Interviewer: The target is an N-acyl amino acid synthase FeeM domain-containing protein from an unclassified Flammeovirga, with this sequence: MTQNVSIDILNKNQLSDLYDFVYKQYVESGLANKNSKKKIQSAIRIDQLDNTCIFVAKHNEKIVGTVSVTYDQSNTNSQLPNEPLFPDEFSKIHKTSSPVCNGWRVAIDRNFSSGFILYKSLILKVVQHALNRGHKNTYIVTTSPQSRVYRKMFDVNIISNKMVSGVDFYGNDTPLSLMEIDLKKMEEYLTKK

The starting design is a 63-residue minibinder: MDKKEKKMFAGLFLMMLAEQYGIKTTKKMYDRVIKKLEENPDPIINALFFGDFNFDWDFDFDD

Structure prediction before any mutation:
């Protein structure tokens, strides 16, 4: 049951709180090992850009969930967050499917009692934000096992699978999937009762 | 969680158990997973979406 949860866009001066939250959730859930940086999926350069929108859910002034979306820019030096993991695939996507956006960095407080409701609310914010900007699809990367869940929920298109080593939030030798997801189909699932 | 979602997540969870952990799955387990989703879906959701398979589940694996 969601209790007095507000979802807002994170003020960029609060990025440290975001990074602490994401690190805690991934380590506590076993998705990532503890590290001396105490940061998972931190991307300070990308997070300072106007084309990155970070949604946070707060309960009693504490972050209990987050999701981010980054939109493409004409500047070739500004890659989307997941682009380095799948560079050849994103190169093709940029040529054929403009405008392009990348949903990423999903974390839910594992002890929050209505986590699935919170997840759906957060993802809906991203979906509606991207639809309002004229996007048809979003592109996301998850582990390959997790992509099966997304496929059943949203009928996604699996673009590519690869084994990647050195990925901070999944440890070594992690099977990853790049997915294309139709934003209107996501919205339909997330808003039906 | 509606009935369709519960069936979907129960099926996905059993598939995860079979494919990733080598656990033989049964109708009895399916019914128990459905019941857990009715009581509190969070552990199953965390396992499916975030790989957090560290909740204490008492699955009766003796067929």
């Amino acid at each position: 049951m969601t209790q007095n949860v507000s979802i807002d866009i994170l003020n960029k001066n609060q990025l440290s709180d975001l990074y602490d939250f994401v690190y805690k959730q991934y380590v506590e859930s076993g998705l990532a090992n503890k590290n001396s940086k105490k940061k998972i999926q931190s991307a300070i350069r990308i997070d300072q850009l106007d084309n990155t929108c970070i949604f946070v859910a707060k309960h009693n002034e504490k972050i209990v969930g987050t999701v981010s979306v980054t939109y493409d820019q004409s500047n070739t030096n500004s890659q989307l967050p997941n682009e380095p993991l799948f560079p050849d695939e994103f190169s093709k996507i940029h040529k054929t499917s403009s405008p392009v956006c990348n949903g990423w960095r999903v974390a839910i407080d594992r002890n929050f009692s209505s986590g699935f409701i919170l997840y759906k609310s957060l993802i809906l914010k991203v979906v509606q934000h991207a639809l309002n900007r004229g996007h048809k699809n979003t592109y996301i990367v998850t582990t390959s096992p997790q992509s099966r869940v997304y496929r059943k929920m949203f009928d996604v298109n699996i673009i590519s699978n690869k084994m990647v080593s050195g990925v901070d939030f999944y440890g070594n030798d992690t099977p990853l999937s790049l997915m294309e997801i139709d934003l209107k189909k996501m919205e339909e699932y997330l808003t039906k009762k | 969680m509606d009935k369709k979602e519960k069936k979907m997540f129960a099926g996905l969870f059993l598939m995860m158990l079979a494919e990733q952990y080598g656990i033989k799955t049964t109708k009895k387990m399916y019914d128990r997973v459905i019941k857990k989703l009715e009581e509190n879906p969070d552990p199953i959701i965390n396992a499916l979406f975030f790989g957090d398979f560290n909740f204490d589940w008492d699955f009766d694996f003796d067929d």

Where do they meet?

Designer: On a largely hydrophobic patch of the target formed by F116, Y119, V149 and M153, bordered by the positive charges of R110, K120 and R148. The binder covers it with its first and third helices. All the structures and binding effects here are computed estimates that only experiments could confirm.

Interviewer: Take the starting design as the reference, to be replaced whenever a mutant does better. Is E5->F likely to reinforce the interaction?

Designer: No, it likely undermines it. Binder E5, in the first helix, forms a salt bridge with target K120 and a hydrogen bond to target Y189. Phenylalanine can make neither, and the mutant has no reliably predicted position on the target.

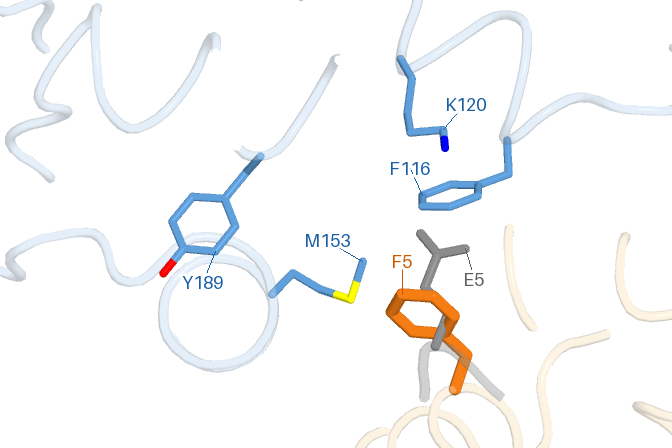
E5->F near target F116, K120, M153 and Y189, with the old side chain gray, the new one orange and target residues blue. Only one of the repeated predictions is pictured each time, with dashes for its possible hydrogen bonds; some don't hold up in repeat predictions, and the text doesn't count them.

Interviewer: What's the binding verdict on E5->Y, D42->T, F49->I and N54->K together?

Designer: Unfavorable, with weaker predicted binding and no trustworthy pose. Besides E5, the edits replace binder D42, which hydrogen-bonds to the backbone of target G115, binder F49, which spans the hydrophobic patch, and binder N54, which hydrogen-bonds to target R110. Any of them could contribute.

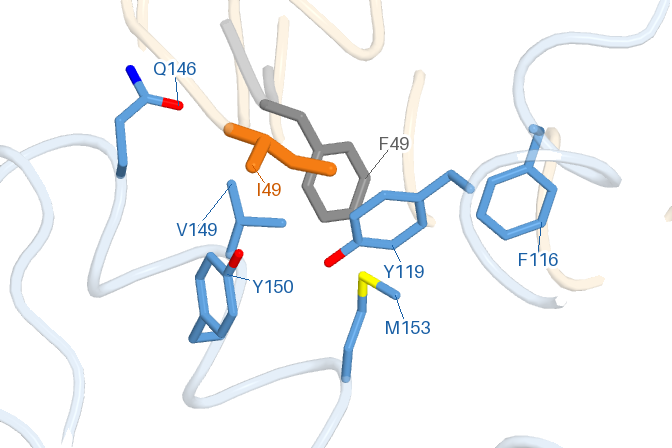
F49->I among target F116, Y119, Q146, V149, Y150 and M153.

Interviewer: Does a mutant with I45->F and F49->M retain less affinity than the reference?

Designer: No, it is predicted to hold more. Both positions lie in the binder's third helix. I45 touches only target F116, whereas the larger F45 also reaches G115 and Y119. M49 gives up target F116 and M153 but keeps Y119, V149, Y150 and a backbone hydrogen bond to Q146. The pair may cover the patch better, though this comparison cannot separate the edits. This mutant becomes the reference.

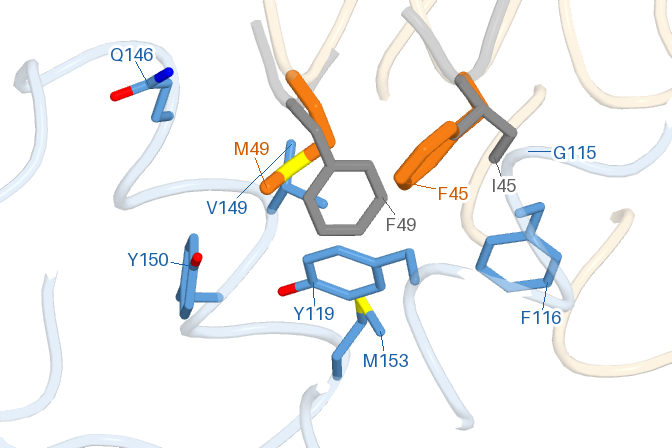
I45->F and F49->M with target G115, F116, Y119, V149 and Y150.

Interviewer: Which way does binding move with M1->G?

Designer: Downward, in the prediction. Binder M1, in the loop before the first helix, rests against target F116. Glycine makes no lasting contact, and binder E5 also stops leaning on target Y189. The methionine probably helps seat this end of the helix.

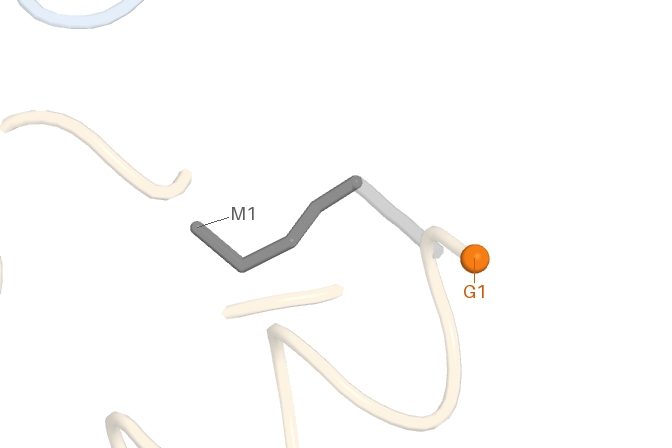
M1->G, with the old binder laid onto the new pose and no target residue close enough to draw.

Interviewer: In which direction does E5->Q push binding?

Designer: Sharply downward, by the estimate, with no dependable pose. Glutamine has nearly the shape of glutamate and can still hydrogen-bond, but it is neutral. That points to the salt bridge with target K120 as a key part of what E5 supplies.

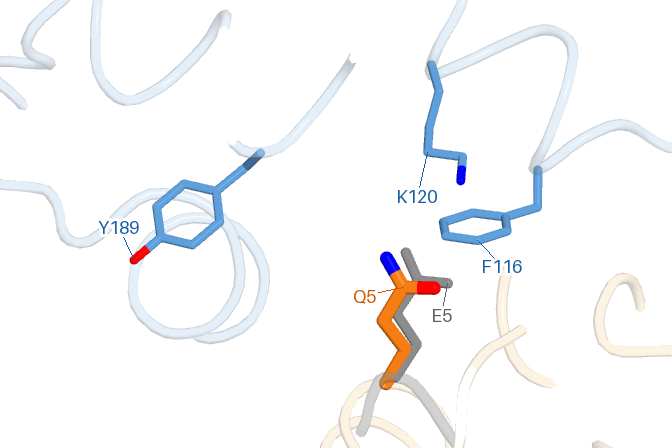
E5->Q beside target F116, K120 and Y189.

Interviewer: Is the E5->V mutant an improvement over the reference?

Designer: No, it's a large predicted step backward, and its placement is uncertain. Binder E5 lies against target F116 and Y189, but a short hydrophobic side chain evidently cannot stand in for it. Valine offers nothing to the charge of K120 or the hydroxyl of Y189.

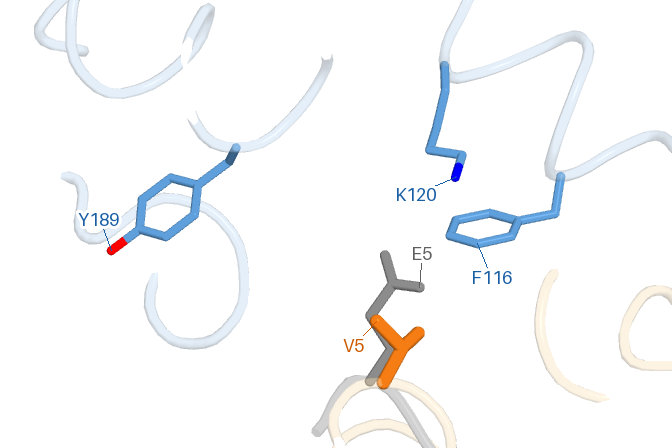
E5->V beside target F116, K120 and Y189.

Interviewer: Is M1->R likely to strengthen the interaction?

Designer: No, it likely undermines it severely, and no convincing complex emerges. Arginine is long, like methionine, but it ends in a charge that prefers water. That may suit the ring of target F116 less well than the uncharged chain of binder M1.

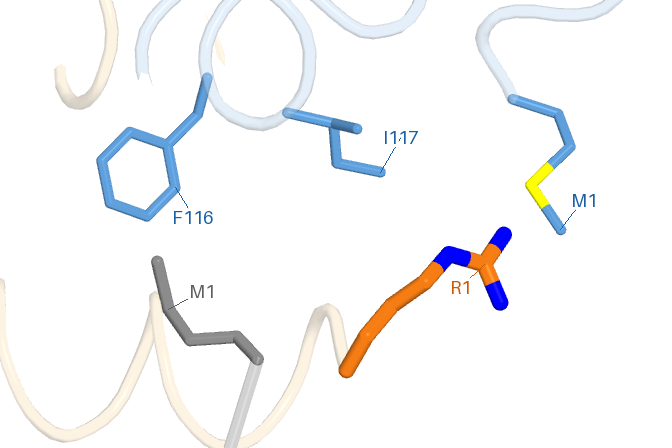
Binder M1->R with the target's own M1, F116 and I117.

Interviewer: What's the verdict on M49->F, which restores the original residue?

Designer: Indifferent, with no real change predicted. Binder F49 regains target F116 and M153 and keeps Y119 and V149, while the Y150 contact and the hydrogen bond to Q146 drop out. Either hydrophobic side chain seems to serve. Since this mutant differs from the start only by I45->F, that edit probably accounts for the earlier gain. The reference keeps M49.

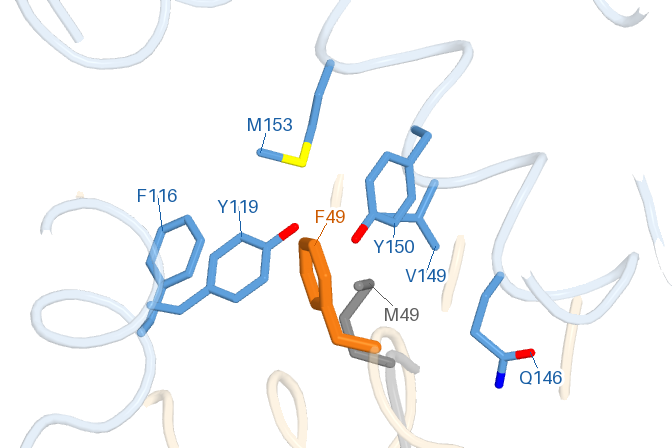
M49->F among target F116, Y119, Q146, V149, Y150 and M153.

Interviewer: Does the mutant combining E5->R and F45->Y retain less affinity?

Designer: Yes, far less is predicted, and it finds no credible pose. Arginine puts a positive charge where binder E5 pairs with target K120, and tyrosine adds a hydroxyl where binder F45 meets target G115, F116 and Y119. Charge reversal is a plausible cause, but the tyrosine cannot be judged separately.

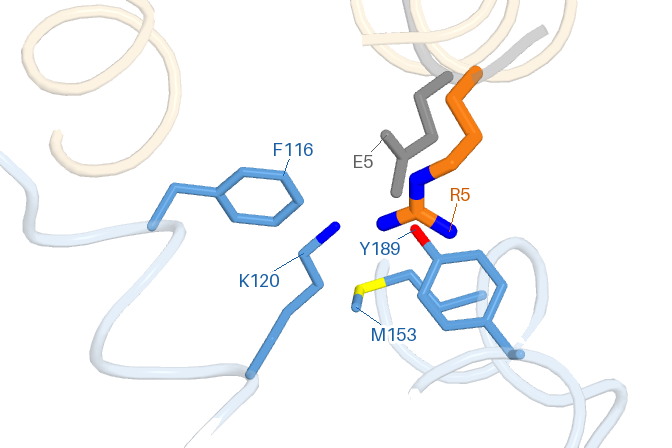
E5->R near target F116, K120, M153 and Y189, with the mutant laid onto the earlier design's pose.

Interviewer: For M49->Q, what is the direction of any change?

Designer: Steeply downward, according to the model, which cannot place the binder with confidence. Glutamine is about as long as methionine, but its amide needs hydrogen-bond partners. Burying it against target Y119, V149 and Y150 is probably costly in a way that burying methionine or phenylalanine is not.

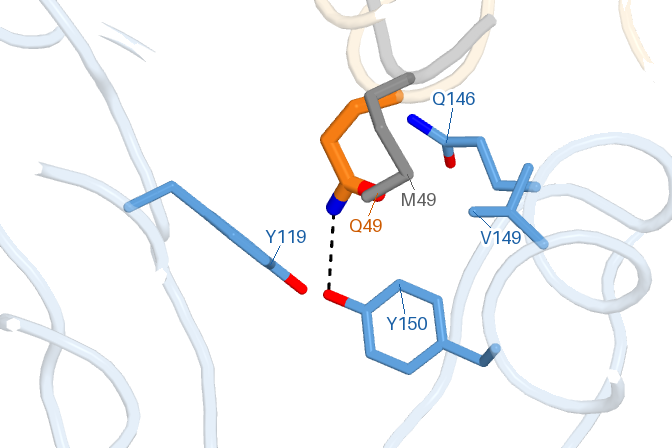
M49->Q among target Y119, Q146, V149 and Y150.

Interviewer: Where does L48->V push binding?

Designer: Upward, in the prediction. Both side chains only graze target Q146 and V149 from the third helix, so the local contacts don't explain it. Elsewhere, binder M16 picks up target P145, binder N46 gains a hydrogen bond to the backbone of target R110, and binder D42 shifts its contacts. The smaller residue may let the helices settle differently. V48 joins the reference.

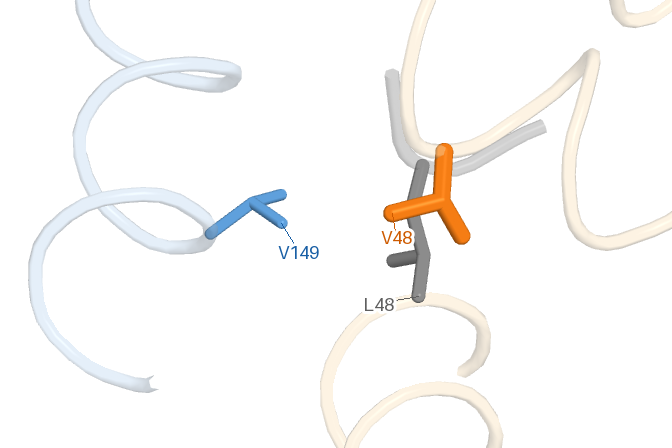
L48->V next to target V149.

Interviewer: Does L12->V improve on that reference?

Designer: Yes, it's a predicted improvement. In the first helix, binder L12 lies against target R148 and V149, while V12 makes contact with P145. Binder M8 and F9 now reach target V149, and binder F50 gains a backbone hydrogen bond to target S29. A shorter side chain may allow its neighbors a closer approach. V12 is carried forward.

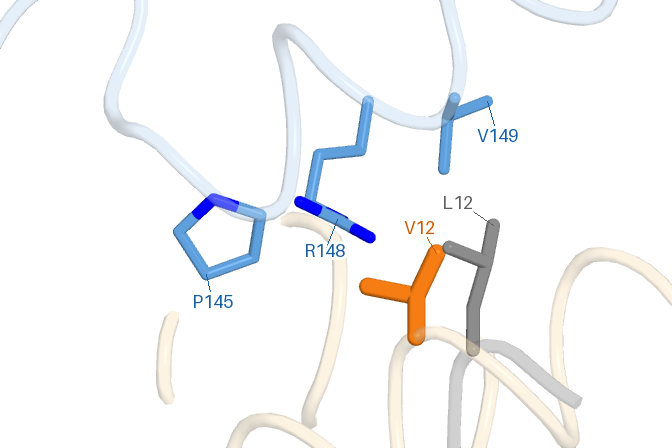
L12->V with target P145, R148 and V149.

Interviewer: Are E5->F, M15->I, D42->N and M49->K together likely to reinforce the interaction?

Designer: No, they likely weaken it greatly, leaving no reliable pose. The salt bridge to target K120 becomes impossible, and lysine brings a charge to the hydrophobic spot by target Y119 and V149. Binder M15, against target R148, and binder D42, bonded to the backbone of target S114 and G115, change too, so no single edit can be blamed.

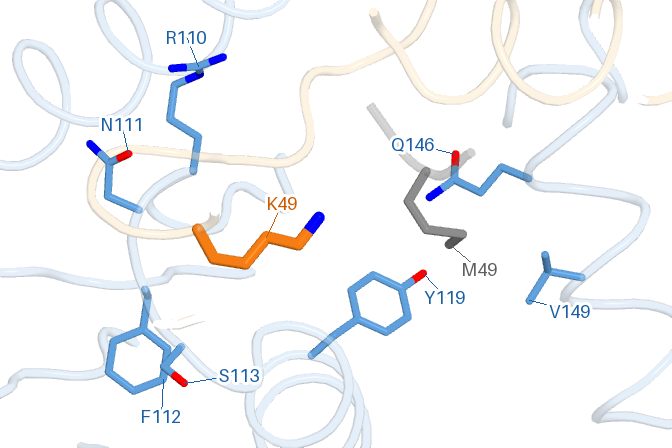
M49->K with target R110, Y119, Q146 and V149, the mutant laid onto the earlier design's pose.

Interviewer: What's the binding verdict on D42->Q?

Designer: Unfavorable, with weaker binding expected. Binder D42 touches target S113 and hydrogen-bonds to the backbone of S114 and G115. The longer Q42 bonds to F112 and G115 instead. Despite some new contacts elsewhere, binder F9, V12 and F50 lose their links to target V149, P145 and S29, respectively. In this setting, the extra length may nudge the binder out of place.

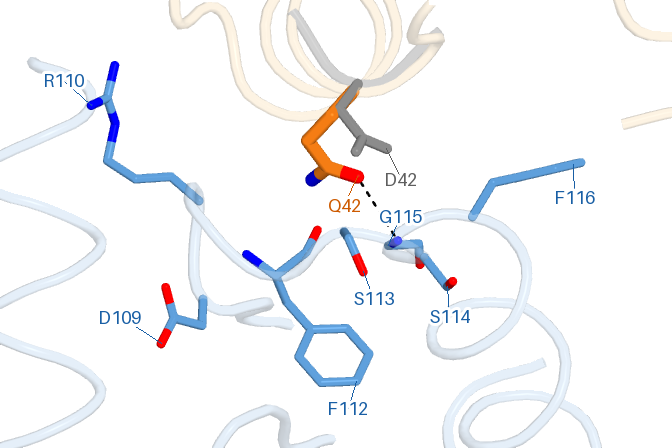
D42->Q beside the target stretch from D109 to F116.

Interviewer: Does a mutant with K4->E, M16->L, D42->Q and N46->M retain less affinity than the reference?

Designer: No, it is predicted to hold more. Binder Q42 now hydrogen-bonds to the backbone of target D109, R110, F112 and G115. One helical turn away, M46 trades the hydrogen bond of N46 for side-chain contact with target I108 and R110. Binder F45 also reaches I108, and binder D52 gains a hydrogen bond to target S29. In the first helix, L16 keeps the contact with target P145, and position 4 has no steady partner before or after.

Glutamine fares worse alone, so its fit seems to depend on the accompanying edits, perhaps M46, although none is isolated. All four pass into the reference.

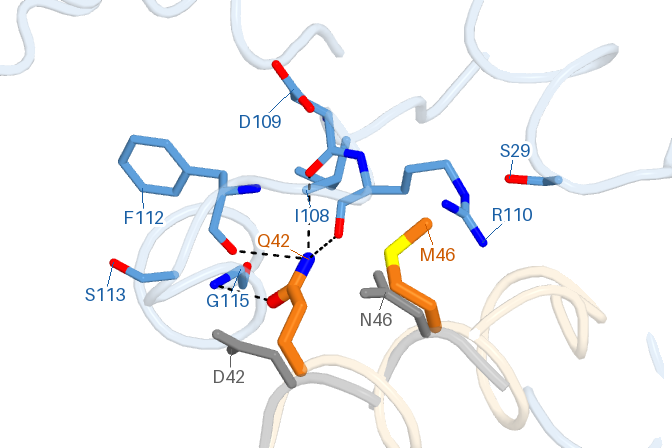
D42->Q and N46->M with target I108, D109, R110, F112 and G115.

Interviewer: Does binding move either way with E19->D?

Designer: No directional change is predicted. Binder E19 forms a salt bridge with target R148 in the starting design, but in the reference it only brushes that residue. The shorter aspartate makes no persistent contact, so there is apparently little to lose. E19 stays.

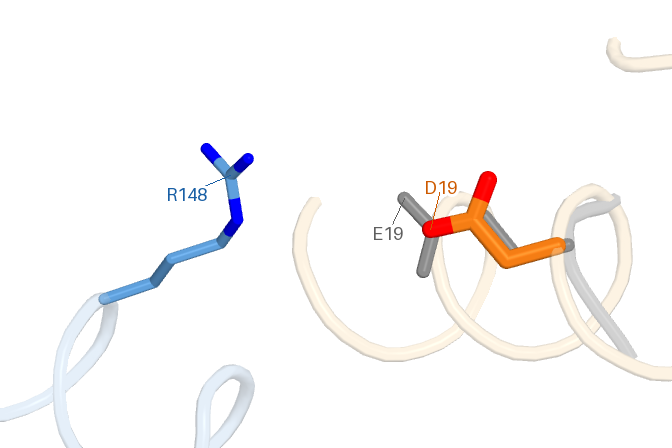
E19->D near target R148.

Interviewer: In which direction does M1->Y push binding?

Designer: Far downward, in the prediction. Tyrosine still touches target F116, as methionine does. Binder F9 loses target V149, while binder F50 gains target L31. A rigid ring might disturb the seating of the first helix, but these changes don't readily explain so large a drop.

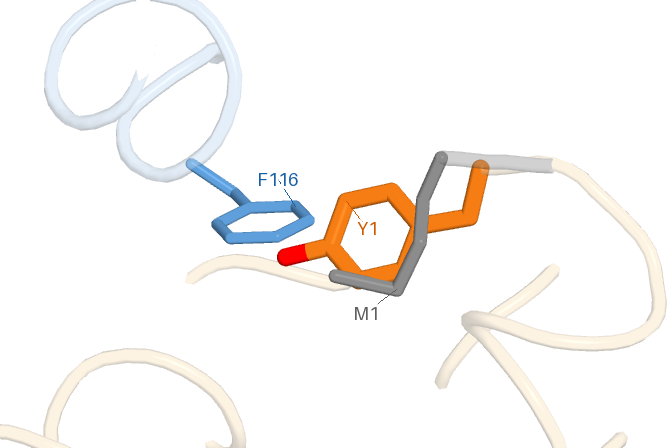
M1->Y against target F116.

Interviewer: Which design comes out best overall?

Designer: The one carrying K4->E, L12->V, M16->L, D42->Q, I45->F, N46->M, L48->V and F49->M. It is predicted to bind far better than the start, with a confidently modelled interface.

Its sequence is: MDKEEKKMFAGVFLMLLAEQYGIKTTKKMYDRVIKKLEENPQPIFMAVMFGDFNFDWDFDFDD

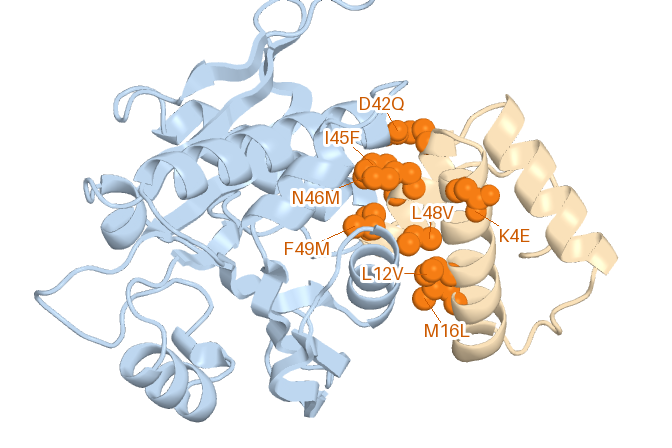
The whole final complex, with the target pale blue, the binder pale orange and side chains that differ from the start as orange spheres.

Interviewer: So what does this target want from a binder?

Designer: The predictions favor a hydrophobic center with well-placed polar anchors. On the binder's third helix, that means phenylalanine at 45 against target F116 and Y119, and methionine or phenylalanine at 49 against Y119 and V149. Binder F50 extends the contact to target V106 through I108. Binder Q42 and M46 engage the target loop around R110, but are supported only as part of their combined mutant.

At the other end, the predictions favor glutamate at binder position 5, facing target K120 and Y189, and methionine at 1, against target F116. Binder M8 and F9 cover the neighboring hydrophobic surface. Valine does better than leucine at 12 and 48, so more bulk is not always useful, and position 19 accepts either acidic residue.

They argue against removing the negative charge at 5, burying a polar side chain at 49, putting glycine, arginine or tyrosine at 1, and introducing glutamine at 42 on its own.